# Mutating a nanobody against a TfoX N-terminal domain protein

The starting design was a nanobody (VHH) modelled against a helical face of a TfoX N-terminal domain-containing protein from Bacteroidota.

Target sequence: MEYSEALKKYEELVAHFPAIQRKGKANPYTSLNGHMFSFLDKEARLSLRFSDEGQKEFMEKHNAPLSIQYGSVMRGYAVVPLDLQKDIEALKPYFAQSVAFISSLKPKPTTKKK

Starting nanobody: QVQLQESGGGSVQAGGSLRLSCVASGSINSTYFMDWYRQAPGKQRELVAGIFIEPLVFYGDFVKGRFTISRDNAKNTVYLQMDSLKPEDTAVYYCAARNIKSFSPPGTYWGHGTQVTVSS

This is the structural model for those sequences.
């Protein structure tokens, strides 16, 4: 998928969730209470964050790969397969699942140390 | 274990309204996402609406503003207000509860469904 098309679909998906704002310019992402939970990478692939259990279930059901950024595994994230990334209706329940999970986490405080 | 009981289905003329209810028993709390799905004969089950804690609400594309999902926390009940009904809305409507951490069974519970029939 071309990057501009992927970005447009990502913005369309997020627009269905009024409490969620798509942030970033060069690095599009979403967060809630200081927890990032979705992002679009430079290869135009969407990653979603779930609980550890939800990540495994999503990856098994969809044959989805781990999200790896700059050589590091992104905990709880799976890369959304292209066919699912194109299908906003099918993504809505998963995006909502991610938001609901993230909303259950303790908000991250602003940390100011040395 | 969670048990879900739908009610409010029935027959209505096109353009009419129905209100579906889903009463949850057991330990439904802020750990469950509540959804409505529907299934017409010969078709796949499809998303109608979902609700968690406000304002996390979403709808299937076919709804186009005709349906409204809501939740009454005191009654542990989820509602689906259906207005401007069309014959295409004829289906069995199912309530579902999805655990926010695990959505494969047993993390998801389904009601038995309620029939909605819309005649032209």
């Amino acid at each position: 998928m071309e990057y501009s098309e992927a970005l447009k679909k990502y913005e369309e998906l997020v627009a269905h969730f009024p409490a969620i704002q798509r942030k970033g310019k060069a690095n599009p992402y979403t967060s809630l209470n200081g927890h990032m939970f979705s992002f679009l990478d430079k290869e135009a692939r969407l990653s979603l964050r779930f609980s550890d259990e939800g990540q495994k279930e999503f990856m098994e059901k969809h044959n989805a790969p781990l999200s790896i950024q700059y050589g590091s595994v992104m905990r709880g994230y799976a890369v959304v397969p292209l066919d699912l990334q194109k299908d906003i209706e099918a993504l809505k329940p998963y995006f909502a699942q991610s938001v609901a999970f993230i909303s259950s986490l303790k908000p991250k405080p602003t940390t100011k140390k040395k | 274990q969670v048990q879900l009981q739908e009610s409010g289905g029935g027959s209505v003329q096109a353009g009419g309204s129905l209100r579906l209810s889903c009463v949850a028993s057991g330990s439904i709390n802020s750990t469950y996402f509540m959804d409505w799905y529907r299934q017409a004969p010969g078709k796949q089950r499809e998303l109608v609406a979902g609700i968690f804690i406000e304002p996390l609400v979403f709808y299937g594309d076919f709804v186009k503003g005709r349906f409204t999902i809501s939740r009454d926390n005191a009654k542990n009940t989820v509602y689906l207000q259906m207005d401007s009904l069309k014959p295409e809305d004829t289906a069995v409507y199912y309530c579902a509860a999805r655990n926010i951490k695990s959505f494969s069974p047993p993390g998801t519970y389904w009601g038995h469904g309620t029939q909605v029939t819309v005649s032209s």

Numbering runs sequentially along each chain, without an antibody scheme. The binder's Phe33 in CDR1 and Phe52, Leu56 and Phe58 in CDR2 covered a patch formed by target Phe17, Pro93, Ala96, Val99 and Ala100. CDR3 hydrogen-bonded to target Gln97 and reached across to Glu57, while framework Asp61 formed a salt bridge with target Lys92.

All structures and binding changes here are a computational model's predictions, not observations. Each round was compared with the baseline, the best design up to that point.

## Round 1

The mutation p.Asn99Asp was strongly disfavored by the calculation. In CDR3, Asn99 had hydrogen-bonded through its backbone to target Gln97, whereas aspartate kept no stable contact. Binder Lys101 also lost its hold on target Ser51 and Gly54, suggesting that the new charge unsettled the loop.

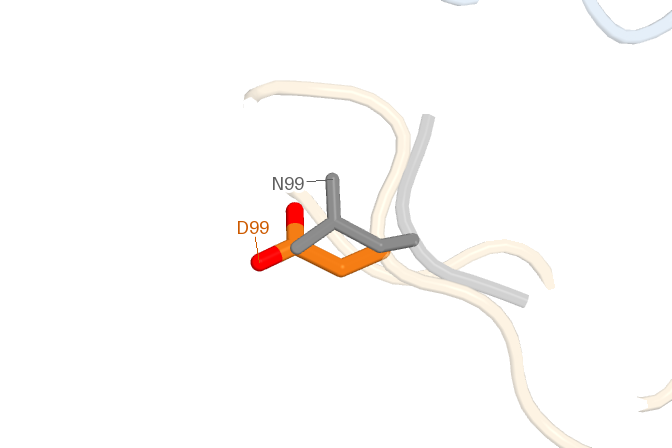
The site of p.Asn99Asp, old side chain gray and new orange, with no target residue (blue in these close-ups) near enough to draw. In every panel, a dashed line is a polar contact in that particular model; a bond that most other predictions lack is treated as absent in the text.

## Round 2

With p.Ile100Thr, the design scored far below the baseline. This CDR3 isoleucine had rested against target Ala100 and Phe101, its backbone bonded to Gln97. The variant could not be placed reliably, so a poor match between threonine's hydroxyl and that nonpolar surface is only an inference.

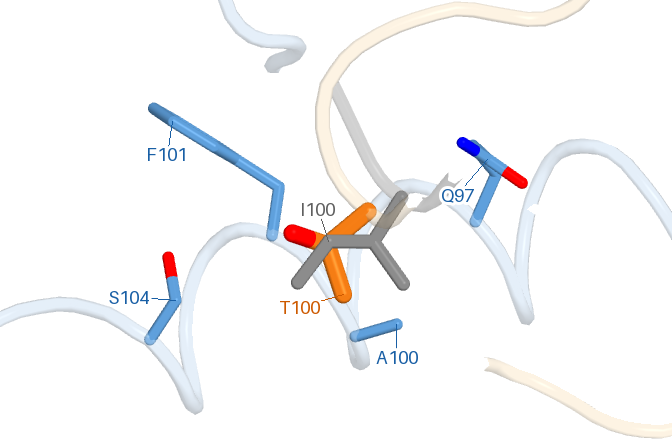
The mutation p.Ile100Thr beside target Gln97, Ala100, Phe101 and Ser104.

## Round 3

The predicted effect of p.Phe58Arg/p.Tyr59Ile was large and negative. Binder Phe58 had lain against target Phe17, Lys92, Pro93 and Ala96, and Tyr59 had made a backbone hydrogen bond to Lys92. No dependable pose emerged. Arginine may be ill-suited to a greasy patch beside a lysine, but neither CDR2 mutation was tested alone.

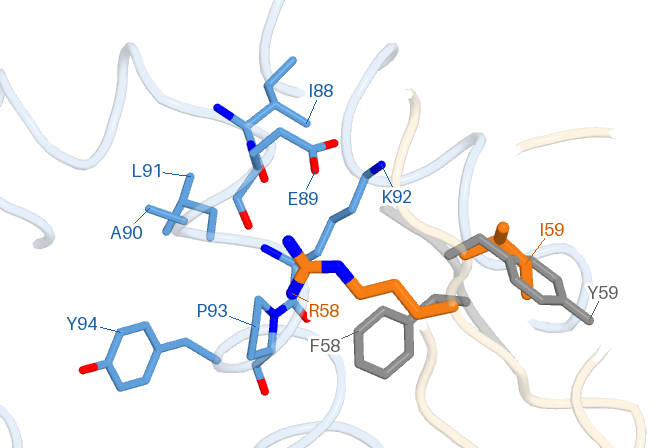
The p.Phe58Arg/p.Tyr59Ile variant laid onto the baseline pose, near target Glu89, Lys92 and Pro93.

## Round 4

By the score, p.Phe33Tyr was far inferior. The CDR1 ring moved from target Ala96 and Ala100 to Gln97 and Ala100. Binder Asp61 gained a hydrogen bond to target His16, but CDR2 lost packing against target Phe17, Pro93 and Ala100. The added hydroxyl may have crowded the patch.

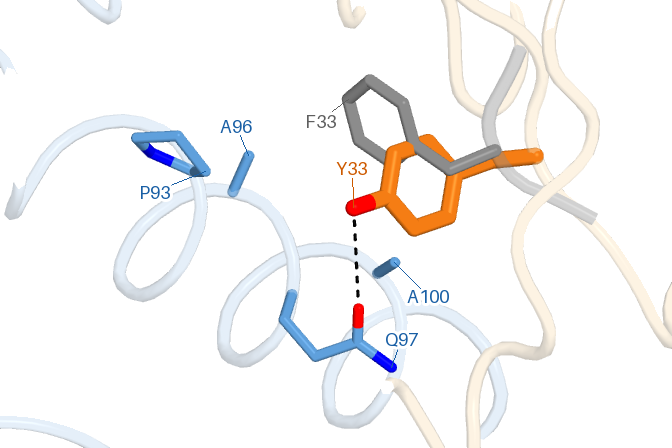
The mutation p.Phe33Tyr with target Pro93, Ala96, Gln97 and Ala100.

## Round 5

The calculation favored p.Phe58Tyr, which became the baseline. The CDR2 tyrosine touched target Phe17, Lys92, Pro93 and Ala96, just as phenylalanine had. Keeping the ring presumably preserved the fit, though the contacts do not explain the gain.

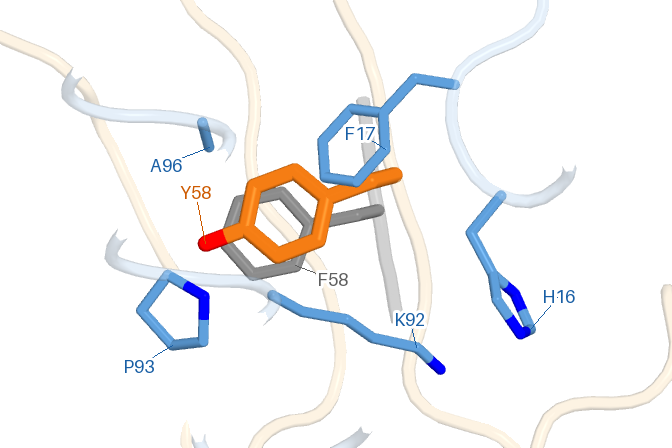
The mutation p.Phe58Tyr among target His16, Phe17, Lys92, Pro93 and Ala96.

## Round 6

The pair p.Ser102His/p.Gly107Tyr scored well below the baseline. Binder Ser102 had hydrogen-bonded to target Glu57, but histidine only grazed Glu53. Tyr107 leaned on Glu57, where glycine had made no lasting contact, and binder Arg98, Lys101 and Ser104 lost packing. The added bulk may have displaced CDR3, with either mutation responsible.

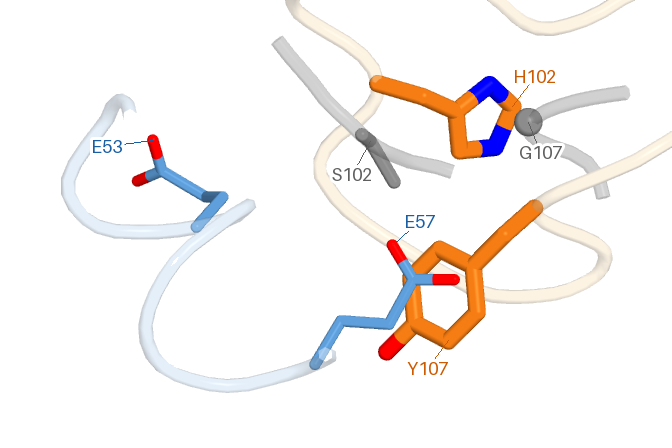
The mutations p.Ser102His/p.Gly107Tyr near target Glu53 and Glu57.

## Round 7

For p.Phe33Gln/p.Ser102Asp, the predicted effect was sharply negative, and the pose was uncertain. Glutamine replaced a ring covering target Ala96 and Ala100 with a polar group, while aspartate put a negative charge where serine had bonded to target Glu57. Either mismatch could account for the loss.

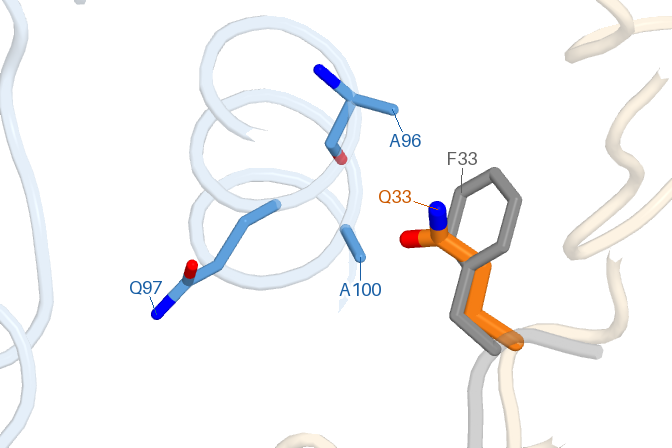
The p.Phe33Gln site with target Ala96, Gln97 and Ala100.

## Round 8

The mutation p.Ile100Gly was disfavored by the calculation. Isoleucine's packing on target Ala100 and backbone bond to Gln97 gave way to glancing contacts, and binder Lys101 loosened from target Ser51, Gly54 and Phe101. A nonpolar side chain here seems to brace CDR3, although it is unclear why glycine cost less than threonine had.

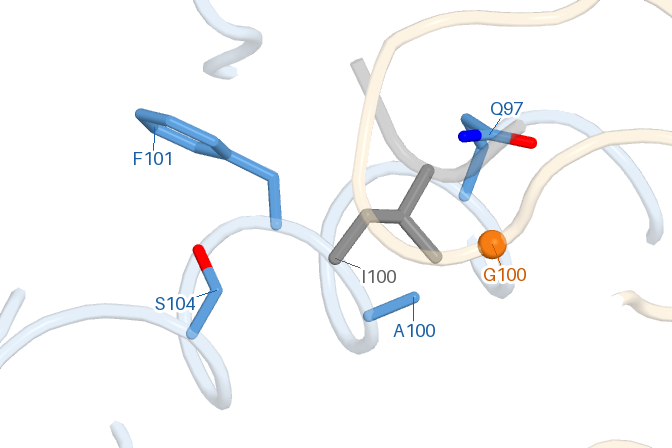
The mutation p.Ile100Gly beside target Gln97, Ala100, Phe101 and Ser104.

## Round 9

By the score, p.Phe33Ile was superior, and it was carried forward. Isoleucine exchanged target Ala96 for Gln97 and kept Ala100. Binder Leu47, Ile100 and Pro105 gained packing on target Pro93, Phe101 and Tyr94 respectively, while some other CDR3 contacts lapsed. Tyrosine had touched the same residues as this isoleucine, so the advantage probably lay in a smaller, wholly nonpolar side chain.

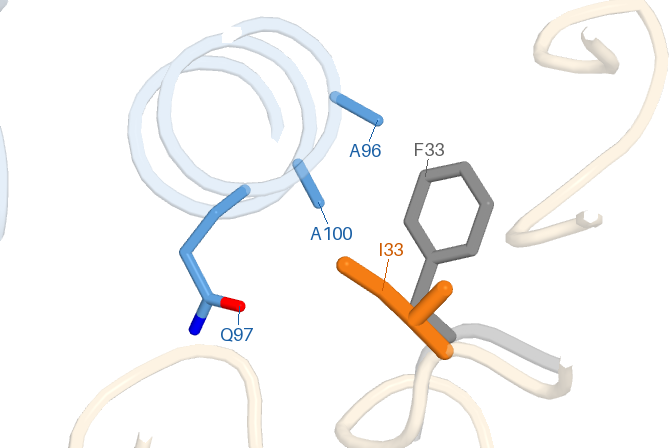
The mutation p.Phe33Ile against target Ala96, Gln97 and Ala100.

## Round 10

The design with p.Ser102Gly scored about level with the baseline and was not kept. The CDR3 serine, now modelled bonding to target Glu53, gave way to a glycine that merely brushed the surface. Binder Lys101 lost its bond to target Gly54, while Ser104 gained packing on Glu57. The serine hydroxyl appeared dispensable.

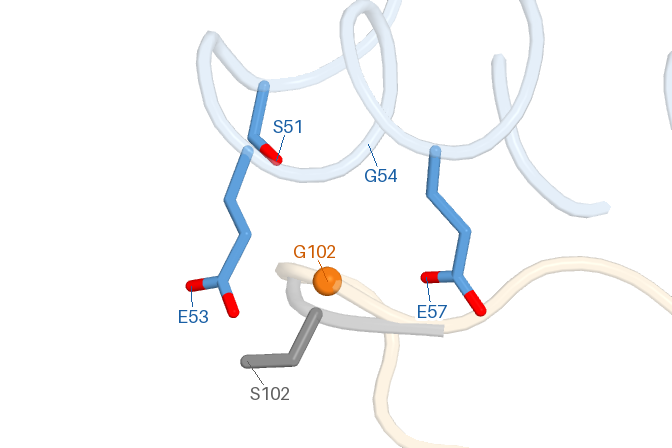
The mutation p.Ser102Gly near target Ser51, Glu53, Gly54 and Glu57.

## Round 11

The predicted effect of p.Phe52Ile/p.Pro105Ser was neutral, so the baseline stood. In CDR2, isoleucine added target Ala96 and Val99 to phenylalanine's contact with Ala100. In CDR3, serine gave up proline's packing on target Pro93 and Tyr94 and its backbone bond to Lys61. A gain may have offset a loss, or both may have mattered little.

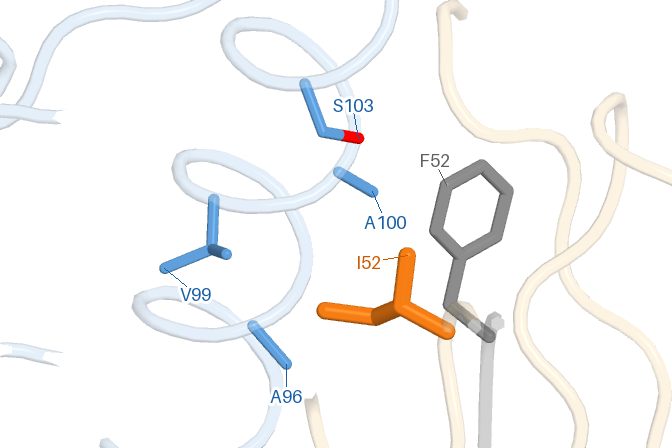
The p.Phe52Ile site with target Ala96, Val99, Ala100 and Ser103.

## Round 12

The calculation heavily disfavored p.Phe52Trp. Phenylalanine had sat against target Ala100, and the tryptophan variant had no trustworthy pose. Since isoleucine had been accommodated in the previous pair, the larger double ring plausibly exceeded the room beside this helix.

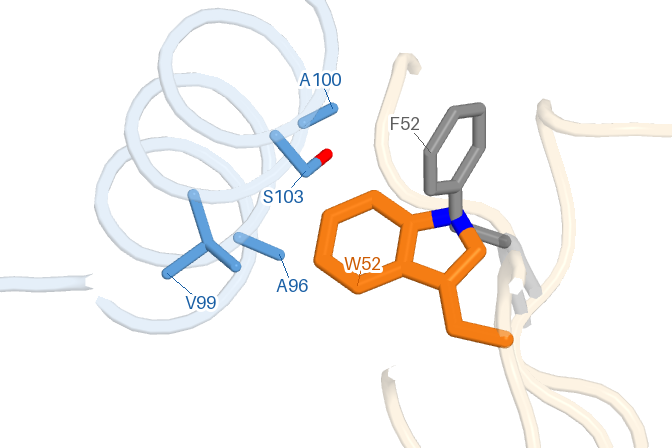
The mutation p.Phe52Trp facing target Ala96, Val99, Ala100 and Ser103.

## Round 13

With p.Phe103Ile, the score was essentially unchanged, as was the baseline. In this baseline's model, the CDR3 phenylalanine packed on target Glu57. Isoleucine also reached target Phe50, Gly54, Phe58 and Tyr94 and made a backbone bond to Glu57, while binder Ser102 lost its bond to Glu53. This hydrophobic site apparently did not require an aromatic ring.

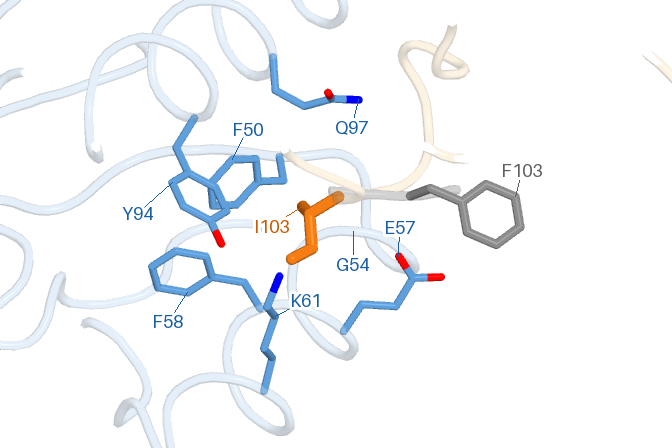
The mutation p.Phe103Ile among target Phe50, Gly54, Glu57, Phe58 and Tyr94.

## Round 14

The pair p.Val57Thr/p.Lys101Arg scored above the baseline and replaced it. Binder position 57, in CDR2, stayed only lightly in touch near target His16. In CDR3, arginine kept lysine's backbone bonds to target Ser51 and Gly54 and added packing on Ser51 and Phe101, though binder Ile100, Ser102 and Pro105 lost contacts. Arginine's broad, flat end may suit that surface, but its contribution was not isolated.

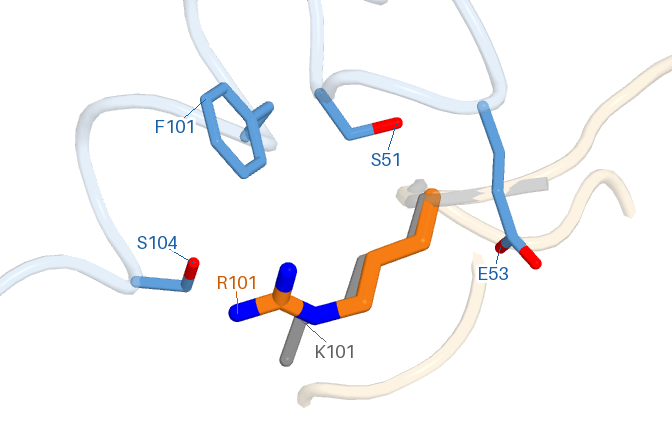
The p.Lys101Arg site with target Ser51, Glu53, Phe101 and Ser104.

## Round 15

The variant p.Tyr32Arg/p.Phe103Thr was markedly inferior by the score. Binder position 32, in CDR1, made no consistent contact before or after. Thr103 hydrogen-bonded to the backbone of target Gly54 and Phe58 and touched Phe50, but lost phenylalanine's packing on target Glu57, Phe58 and Gln97. Polar bonds may have been a poor substitute for hydrophobic bulk, though Arg32 could have acted indirectly.

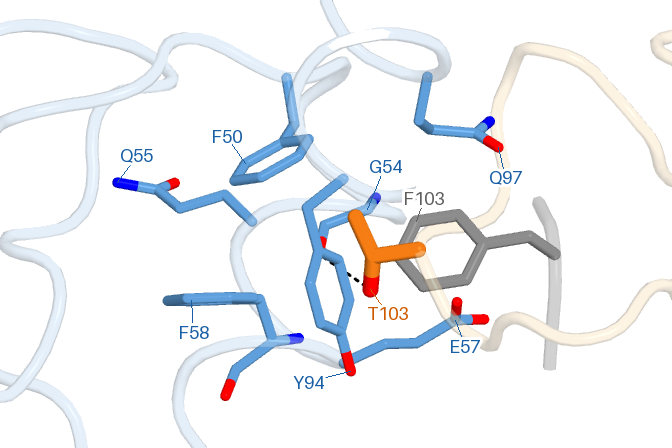
The p.Phe103Thr site near target Phe50, Gly54, Glu57, Phe58 and Tyr94, with the old binder laid onto the new pose.

## Round 16

The calculation was indifferent to p.Glu54Val/p.Ser102His, which was not adopted. Binder position 54, in CDR2, had no stable target contact either way. His102 retained serine's hydrogen bond to target Glu57, packed on Glu53 and Glu57, and made a backbone bond to Gln97 as binder Ile100 lost its own. Histidine could evidently fit here, which casts suspicion on Tyr107 in round 6 without proving it responsible.

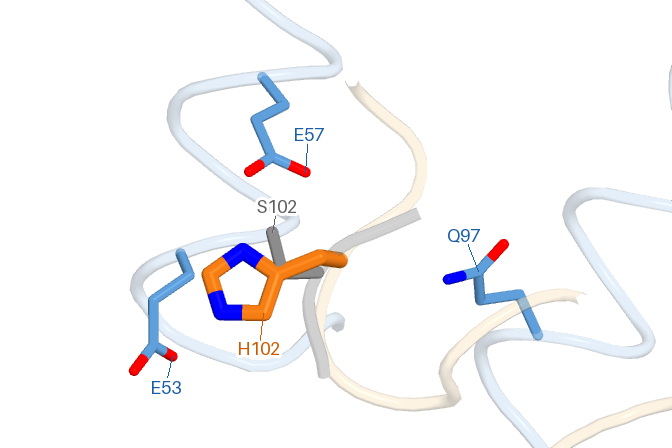
The p.Ser102His site with target Glu53, Glu57 and Gln97.

## Round 17

The predicted effect of p.Pro55Gly/p.Phe103Thr was strongly negative, and the binder's placement was unreliable. Pro55 had touched target Ala19 and may have stiffened CDR2, while Phe103 had nestled between target Gly54, Glu57, Phe58, Tyr94 and Gln97. Threonine's presence in another losing pair was suggestive, but a more flexible CDR2 could also have contributed.

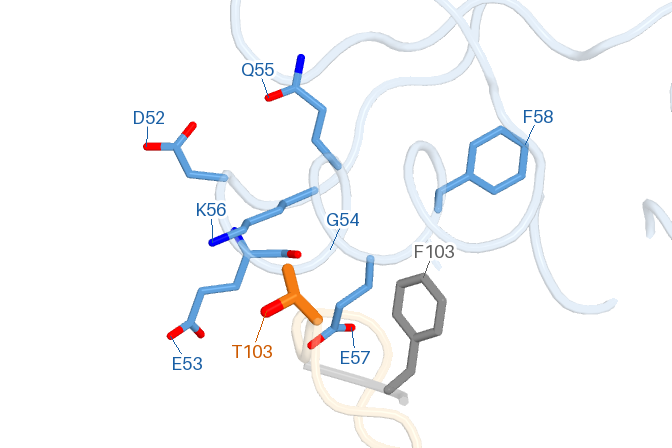
The p.Phe103Thr site, with the variant laid onto the baseline pose, near target Glu53, Gly54, Glu57 and Phe58.

## Round 18

The combination p.Phe52Ile/p.Ile100Gly scored below the baseline. Ile52 again spread over target Ala96, Val99 and Ala100. Gly100 kept the backbone bond to target Gln97 but lost the packing on Ala100, and binder Arg101 lost its bond to target Gly54. Glycine was the likelier cause, having been disfavored alone in round 8.

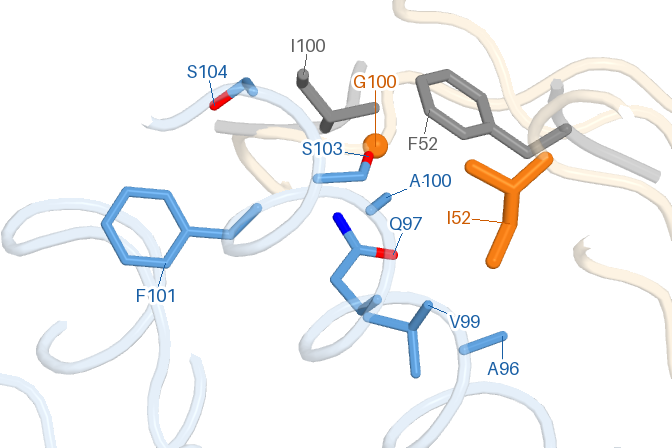
The mutations p.Phe52Ile/p.Ile100Gly along target Ala96, Gln97, Val99, Ala100 and Phe101.

## The best design and what the target wants

The best design came from round 14 and carried p.Phe33Ile/p.Val57Thr/p.Phe58Tyr/p.Lys101Arg. It scored far above the start, with a confidently predicted interface.

Final nanobody: QVQLQESGGGSVQAGGSLRLSCVASGSINSTYIMDWYRQAPGKQRELVAGIFIEPLTYYGDFVKGRFTISRDNAKNTVYLQMDSLKPEDTAVYYCAARNIRSFSPPGTYWGHGTQVTVSS

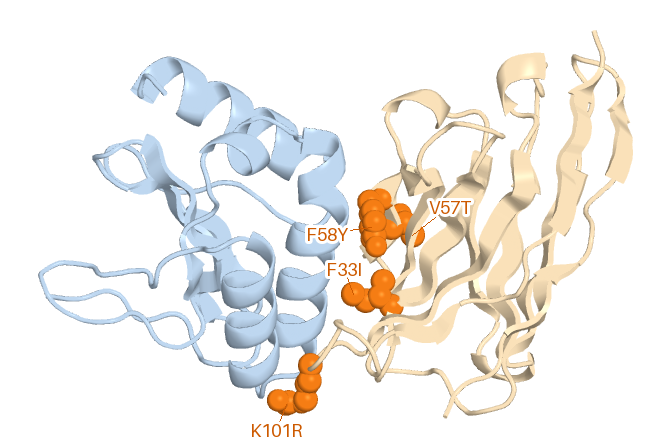
The final complex, target pale blue and binder pale orange, with side chains that differ from the start as orange spheres.

The predictions favor closely fitting nonpolar cover for the target helix bearing Ala96, Val99 and Ala100. On the binder, that means a compact isoleucine at 33, phenylalanine or perhaps isoleucine at 52, and isoleucine at 100. Binder position 58 is best served by tyrosine, lying against target Phe17 and Ala96.

In CDR3, they favor a hydrophobic residue at 103, either phenylalanine or isoleucine, facing target Phe58 and Tyr94. Asn99 is worth keeping, as is Arg101 together with Thr57, while position 102 is more forgiving. The binder's Arg98 bonds to target Pro93 and Gln97, and its Asp61 salt bridge to target Lys92, remained in the final model but were never tested directly.

The predictions argue against larger rings at binder positions 33 and 52, aspartate at 99, and threonine or glycine at 100. On the weaker evidence of paired mutations, they also discourage arginine at 58, threonine at 103 and tyrosine at 107.